Scientist: The target is the ribonuclease VapC, from the Terrabacteria group: MLVLDANVVLPACASDDGFARFSGEPLAAPPLMWSEVMAALHLGLTRRIIDREGAELSLQRLEGCPISTRSPRSLRREAWRIADVLGMGRTYDAEYLALASLLGCRLVTLDGRLRRGADSLGFVIGPEELGR

The starting design is an 83-residue minibinder: QTIVESLLERIDEFDSLEDAIDEFFRSLIALFGSSISSEEIISLFDEFEDAIEEIDDDDDDADADLRQARLLAQLLAARARRQ

The two are predicted to dock like this:
Amino acid sequence: MLVLDANVVLPACASDDGFARFSGEPLAAPPLMWSEVMAALHLGLTRRIIDREGAELSLQRLEGCPISTRSPRSLRREAWRIADVLGMGRTYDAEYLALASLLGCRLVTLDGRLRRGADSLGFVIGPEELGR
Amino acid sequence: QTIVESLLERIDEFDSLEDAIDEFFRSLIALFGSSISSEEIISLFDEFEDAIEEIDDDDDDADADLRQARLLAQLLAARARRQ
């Protein structure tokens, strides 16, 4: 099982086979991931970063993607704990860390600052580390 | 002089972080005819993010804005890879 950061899900939705690299693994994300990806797609359309055809295709891929939404009861408390321990001013990134912690799995992210800041947790990886 | 260096020289001219972020992306989109790479887009965003955090280290709203901006940078980088 892998928890996916929004910054991994979003570019995967922009590609034909973007989720293929995760095949053979159950995929999970907190509810926040969906809100973040949807907001970024719509804003990208508004700012002309993507065109309407590309946005609609990405939305279709998001709706059909193989990710289970997970929100265990202790998610918010665990996010608070992790943010406090790591000195994070906000709990957004900490919700992804918390879900991976509670599920006992790795978080995949493209955010280098998050990877370095959460390195001590031992379960945060980039996509290039898959299969290790 | 990079986009980020030029923008930082003008940072006091922006009314909000949102306006600075809008100008950052406007400048990047203007470069698409210049064959900017996905790696350059991400590198420029990393530079921008680092600079903003040095200026505004206590603003929690800035962190949310920068997280959203990173997603937009990833979208733009994905577009650049399809060239």

What is the site like?

Colleague: The target offers a largely nonpolar patch around L10, A40, L43 and I49, an acidic cluster including E36 and D93, and the arginines R47, R90 and R113. The binder faces it mainly with helix 4, flanked by helices 2 and 3. Every structure and binding effect here is a prediction, with no binder made or tested.

Scientist: The first round changes R to F at position 79, in helix 4. What becomes of a residue that hydrogen-bonds to the target's backbone at R48 and I49?

Colleague: The variant ranks worse than the incumbent, our best design so far, and has no reliable pose. Phenylalanine cannot donate side-chain hydrogen bonds, which may explain it.

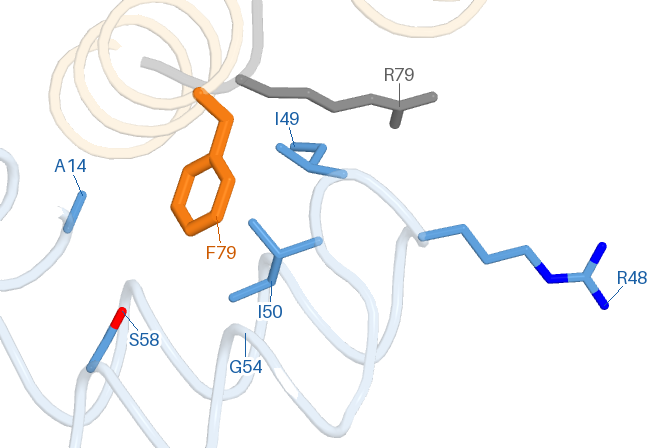
R to F at position 79 near target R48 and I49, with the old side chain gray, the new one orange and target residues blue. Here and below, any dashes link polar atoms that lie close in one sampled model; the discussion ignores those that don't recur across predictions.

Scientist: Next come D to A at position 22, D to N at 63, R to S at 67 and R to M at 82. What do the originals touch?

Colleague: On the target, D22 pairs with R47, D63 lies against R90, and R82 grazes A14. Binder R67 forms salt bridges with target D5, E36 and D93. This set ranks far worse, its placement uncertain. Lost charge pairing is plausible, though no single substitution can be blamed.

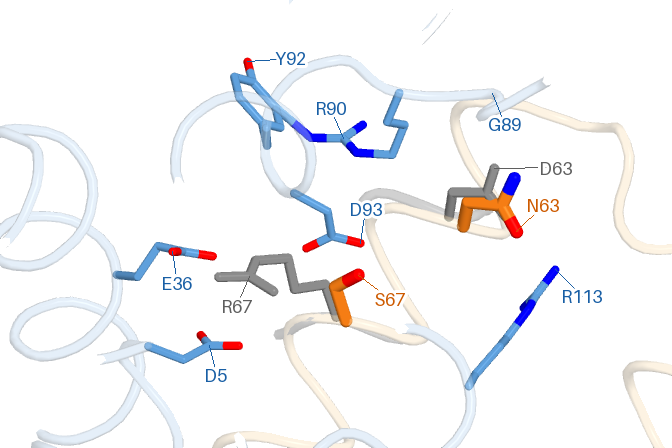
R to S at position 67 and D to N at 63, with target E36, R90 and D93.

Scientist: What about D to S at position 22, F to Y at 25, R to V at 67 and Q to L at 68?

Colleague: Besides the salt bridges from 22 and 67, F25 rests on target I49 and Q68 on target L43. The ranking is far worse, and no dependable pose emerges. Valine presumably leaves the acidic cluster without a partner, but the other changes may contribute.

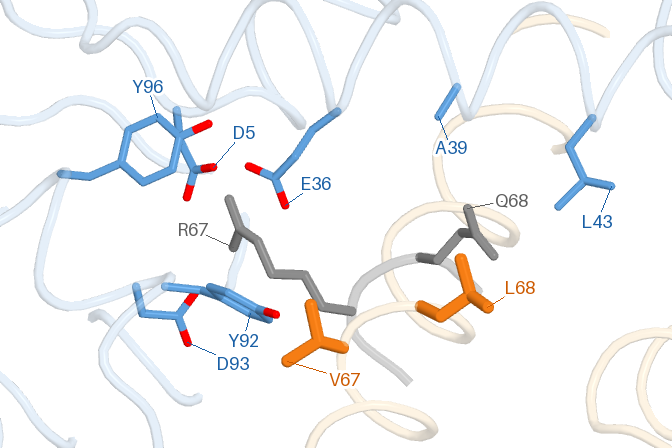
R to V at position 67 and Q to L at 68, laid onto the earlier pose near target E36, L43 and D93.

Scientist: And Q to S at position 68 alone, where glutamine leans on target L43?

Colleague: That ranks worse. Serine only brushes target A39, A40 and L43, so it is probably too short to cover them.

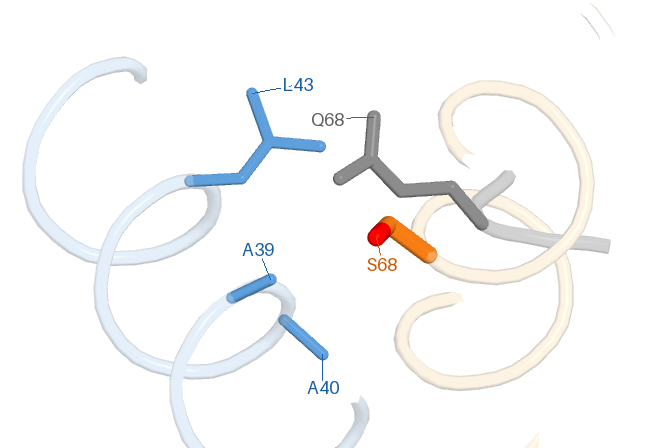
Q to S at position 68, with target A39, A40 and L43.

Scientist: In helix 3, binder E49 just reaches target R113. How does E to P at position 49 fare?

Colleague: Worse than the incumbent. Proline also just reaches R113, but the pose shifts. It removes a charge and may distort the helix.

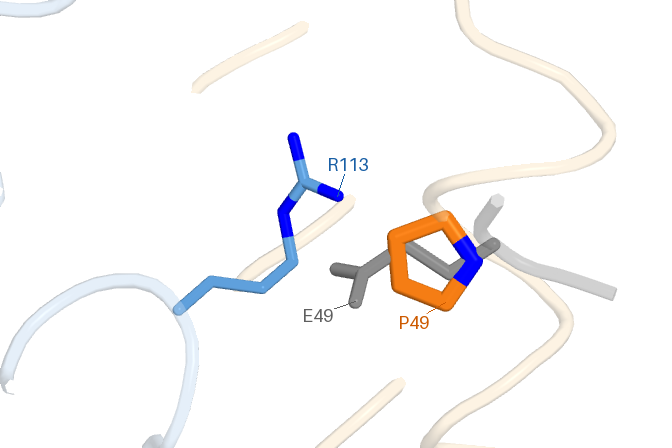
E to P at position 49, with target R113.

Scientist: Take L to I at position 76 with R to V at 81. L76 sits on target I49, and R81 skims target P11.

Colleague: The pair ranks worse. Isoleucine still meets I49 and valine has no lasting contact, while binder F25, L72 and L75 lose some packing. These beta-branched replacements may suit helix 4 less well.

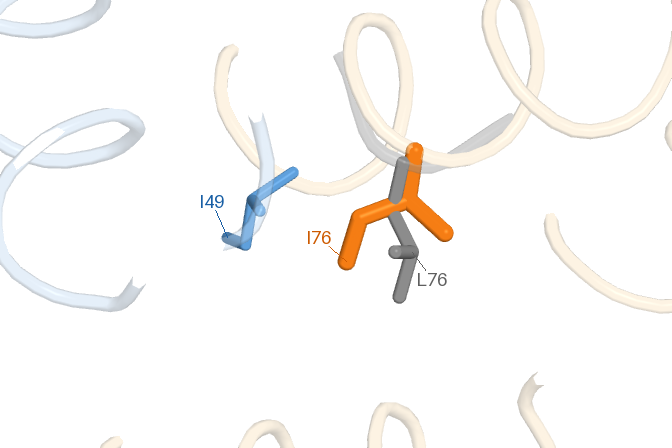
L to I at position 76, with target I49.

Scientist: Now F to V at position 25, R to Y at 67, L to E at 72 and L to A at 76?

Colleague: F25, L72 and L76 surround target I49, with L72 also covering A40, L43 and R47, while R67 meets the target's acids. This variant ranks far worse and cannot be placed reliably. It likely undermines nonpolar packing and charge pairing together.

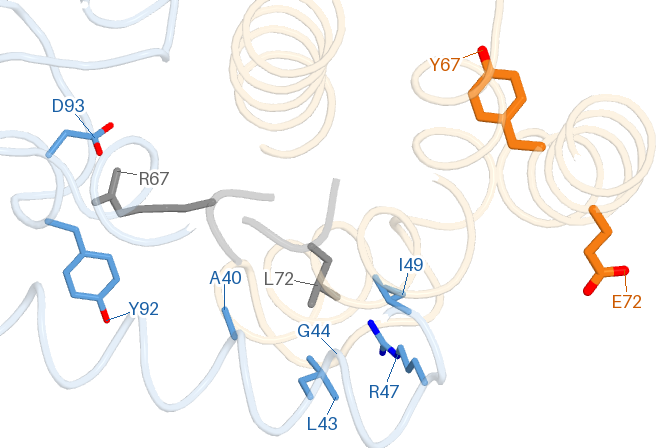
R to Y at position 67 and L to E at 72, laid onto the earlier pose near target L43, I49 and D93.

Scientist: What of E to N at position 53, L to K at 71, L to H at 72 and Q to R at 74?

Colleague: E53 pairs with target R113, and Q74 grazes target N7, P11 and L110. L71 nestles among target A6, N7, L10, E36 and A40, beside binder L72. The result is far worse, with the binding geometry unresolved. Burying polar groups in place of leucines could be costly.

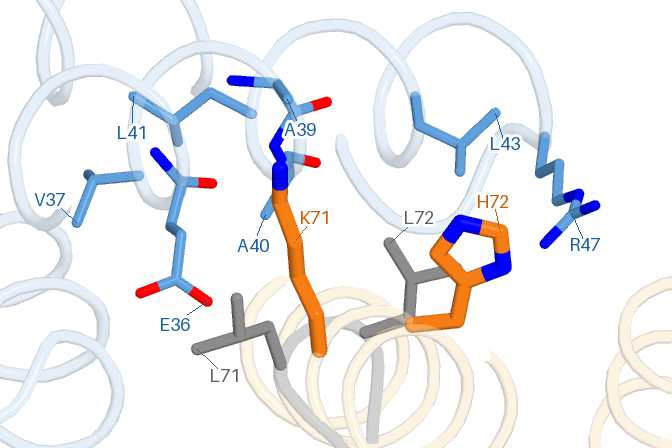
L to K at position 71 and L to H at 72, laid onto the earlier pose near target E36, A40 and L43.

Scientist: Suppose R to L at position 67, facing the acids, comes with L to V at 75, which lies against target L10, L41 and I50.

Colleague: It ranks far worse, without a trustworthy pose. Leucine cannot form salt bridges and valine has less reach, so either could matter.

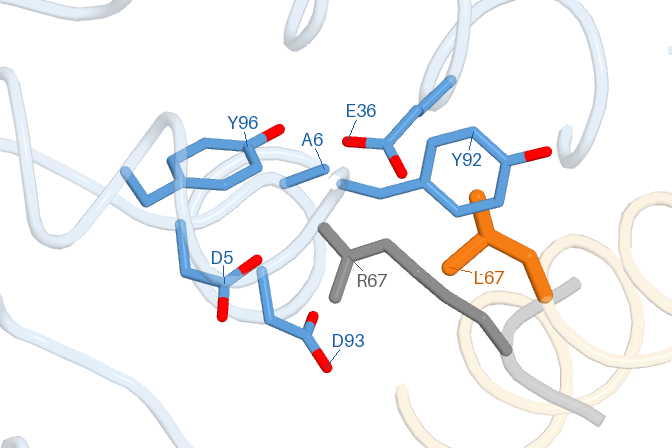
R to L at position 67, with target D5, E36, Y92 and D93.

Scientist: How about Q to D at position 68 and L to P at 76, which cover target L43 and I49 respectively?

Colleague: Far worse, and the placement is unclear. Proline may break helix 4, and aspartate is short and charged for a nonpolar neighbor.

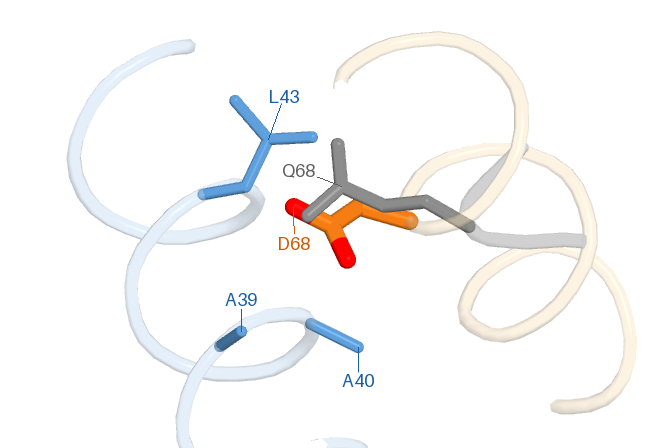
Q to D at position 68, with target A39, A40 and L43.

Scientist: Back at the arginine bonded to the target backbone, what does R to H at position 79 do?

Colleague: It ranks worse. Histidine loses those hydrogen bonds and scarcely meets target I49. Taken with phenylalanine, this suggests the position benefits from a long donor.

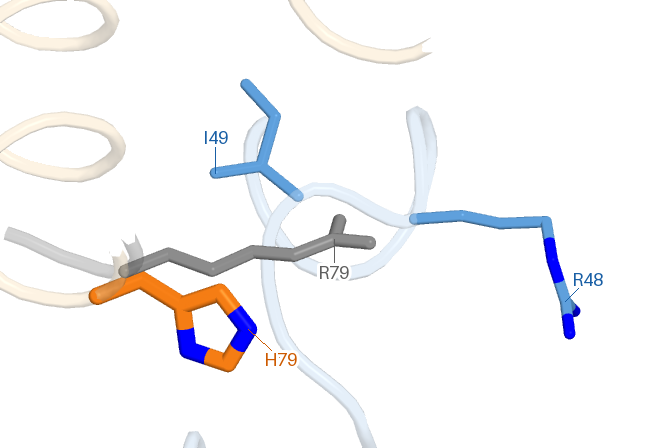
R to H at position 79, with target R48 and I49.

Scientist: Then E to K at position 49, near target R113, plus A to G at 64, which rests on target Y92?

Colleague: Together they rank worse. Lysine puts positive charge beside R113, which loses its salt bridge to binder D50, and glycine hardly touches Y92. Repulsion and reduced packing are both plausible.

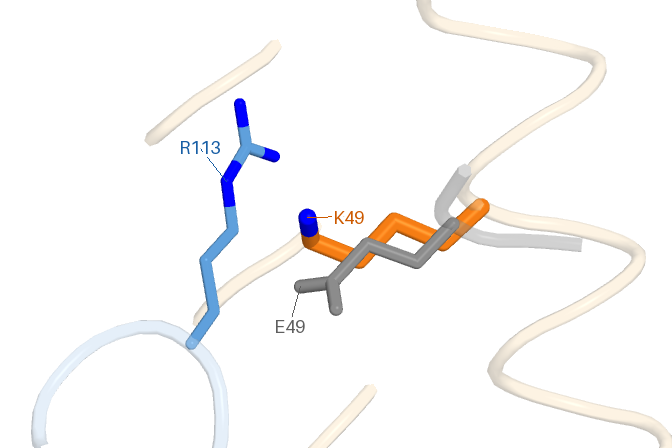
E to K at position 49, with target R113.

Scientist: Another round combines E to S at position 53, D to E at 63, L to S at 71 and L to Y at 72.

Colleague: The acids contact target R113 and R90 respectively, and both leucines cover target A40. The ranking falls far below the incumbent's, with no credible pose. Serine may leave a hollow and tyrosine may crowd the patch, though neither is isolated.

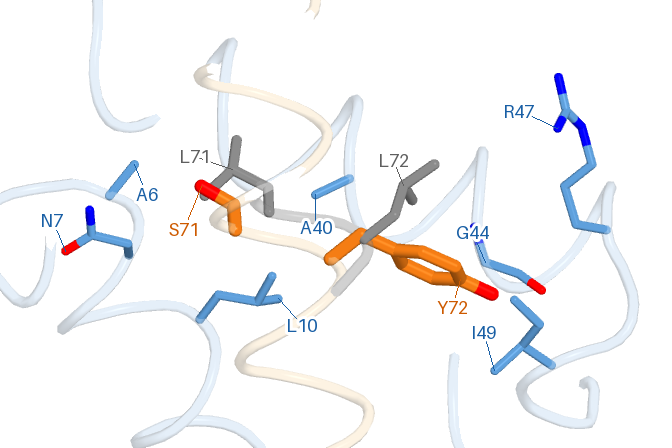
L to Y at position 72 and L to S at 71, with target L10, A40 and I49.

Scientist: What if D to E at position 63, against target R90, accompanies A to V at 78, which just grazes target A14?

Colleague: This ranks better and becomes the incumbent. Valine packs against target P11, A14 and S15, while E63 only brushes target G89 and R90, and binder D60 now meets G89. Filling space at 78 is a reasonable explanation, but the pair shares the credit.

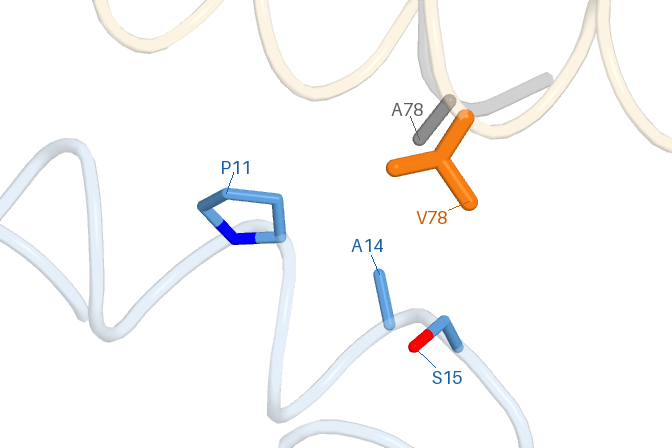
A to V at position 78, with target P11, A14 and S15.

Scientist: On that design, how does S to Q at position 27 fare? This helix 2 serine has no steady target contact.

Colleague: It ranks about the same, so the incumbent stays. Glutamine does not engage the target either.

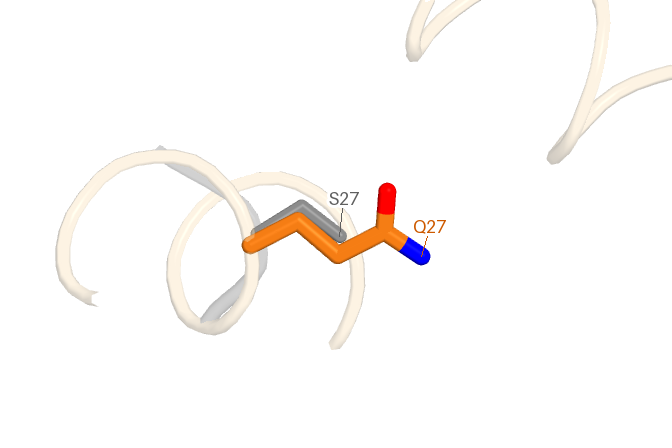
S to Q at position 27, with no target residue close enough to draw.

Scientist: Next are S to D at position 6, D to E at 46, E to Y at 53 and A to D at 64.

Colleague: S6 and D46 make no lasting target contact, E53 pairs with target R113, and A64 rests on target Y92. The variant ranks better, and all these substitutions carry forward. D64 forms a salt bridge with target R90, Y53 lies against R113, and positions 6 and 46 remain unengaged. Binder E18 gains a bridge to target R47, while R67 loses its bridge to target D5. Engaging the target's arginines may account for the net gain.

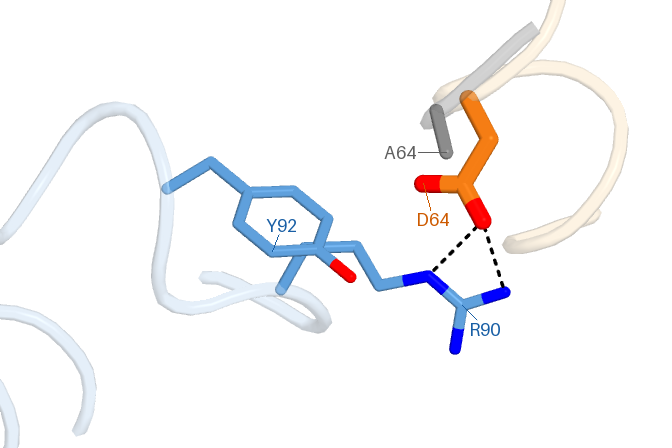
A to D at position 64, with target R90 and Y92.

Scientist: And F to L at position 48, a helix 3 residue with no steady hold on the target?

Colleague: It ranks better, giving a new incumbent. Leucine makes no steady contact either, and binder R67 loses some packing against target D93. The contacts do not explain the improvement.

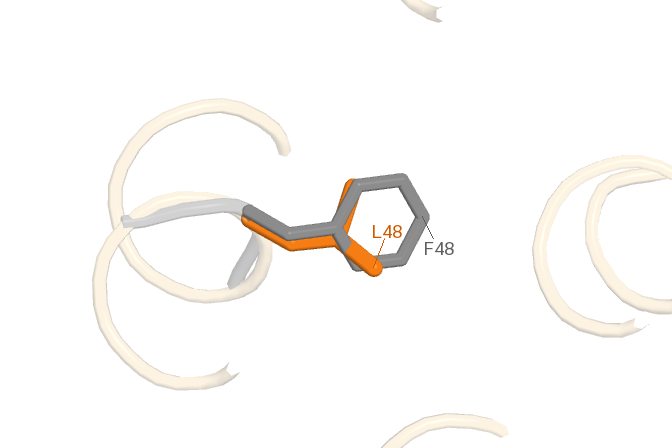
F to L at position 48, with no target residue close enough to draw.

Scientist: Consider E to Q at position 49 with L to N at 72. Binder E49 now lies against target R113, near the like-charged D111, and L72 covers target A40, L43 and I49.

Colleague: That ranks worse. N72 hydrogen-bonds to target R47 and the A40 backbone, but no longer covers L43. Q49 stays against R113, yet binder D50 loses its bridge there. The new hydrogen bonds apparently fail to offset the losses.

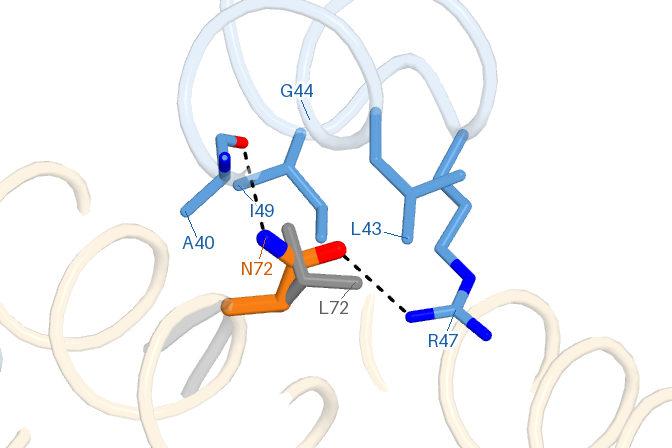
L to N at position 72, with target A40, L43, R47 and I49.

Scientist: What about E to Q at position 49 alone, between target R113 and D111?

Colleague: It too ranks worse, so the previous result cannot be pinned on asparagine. Glutamine keeps contact with R113 and removes the like charge near D111, but binder D50 again loses its bridge. Since proline, and lysine in combination, also ranked worse, the acid may help hold R113 in place.

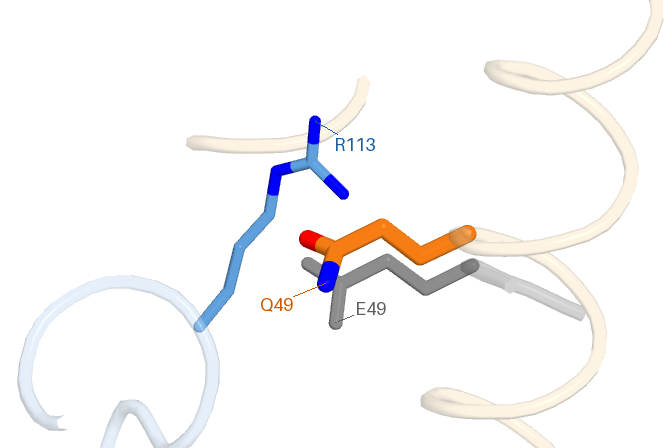
E to Q at position 49, with target R113.

Scientist: Which design is best overall?

Colleague: The one from round 17, which ranks far better than the start and has a confidently predicted interface. It carries D6, E46, L48, Y53, E63, D64 and V78: QTIVEDLLERIDEFDSLEDAIDEFFRSLIALFGSSISSEEIISLFEELEDAIYEIDDDDDDAEDDLRQARLLAQLLAVRARRQ

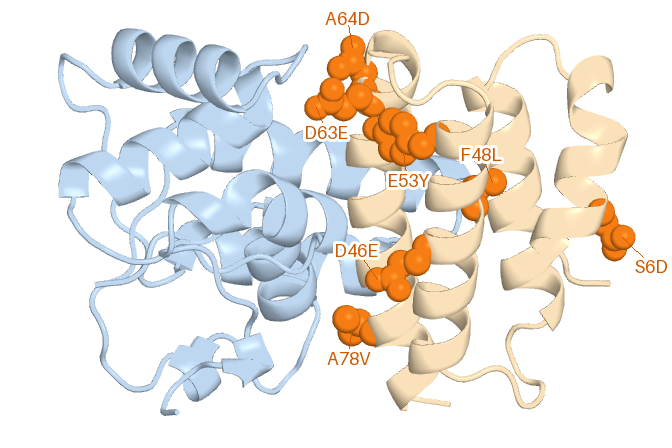
The final complex, with the target pale blue, the binder pale orange and side chains that differ from the start as orange spheres.

Scientist: So what does this target want from a binder?

Colleague: The predictions favor a nonpolar face on helix 4. Leucines at 71, 72, 75 and 76, supported by F25 and I29, cover the target patch from L10 to I49, with V78 against P11 and A14 and Q68 against L43. They also favor R67 at the target's acidic cluster, although it was only ever replaced alongside other residues. Arginine is preferred at 79, even though its backbone bonds are not among the final design's main contacts.

Around that face, the favored binder residues complement the target's arginines: E18 and D22 for R47, D61 and D64 for R90, and E49, D50 and Y53 for R113. The predictions argue against proline in the contacting helices, shortening 68 and removing the acid at 49. From combined substitutions, they also caution against polar or smaller replacements for the leucines of that face.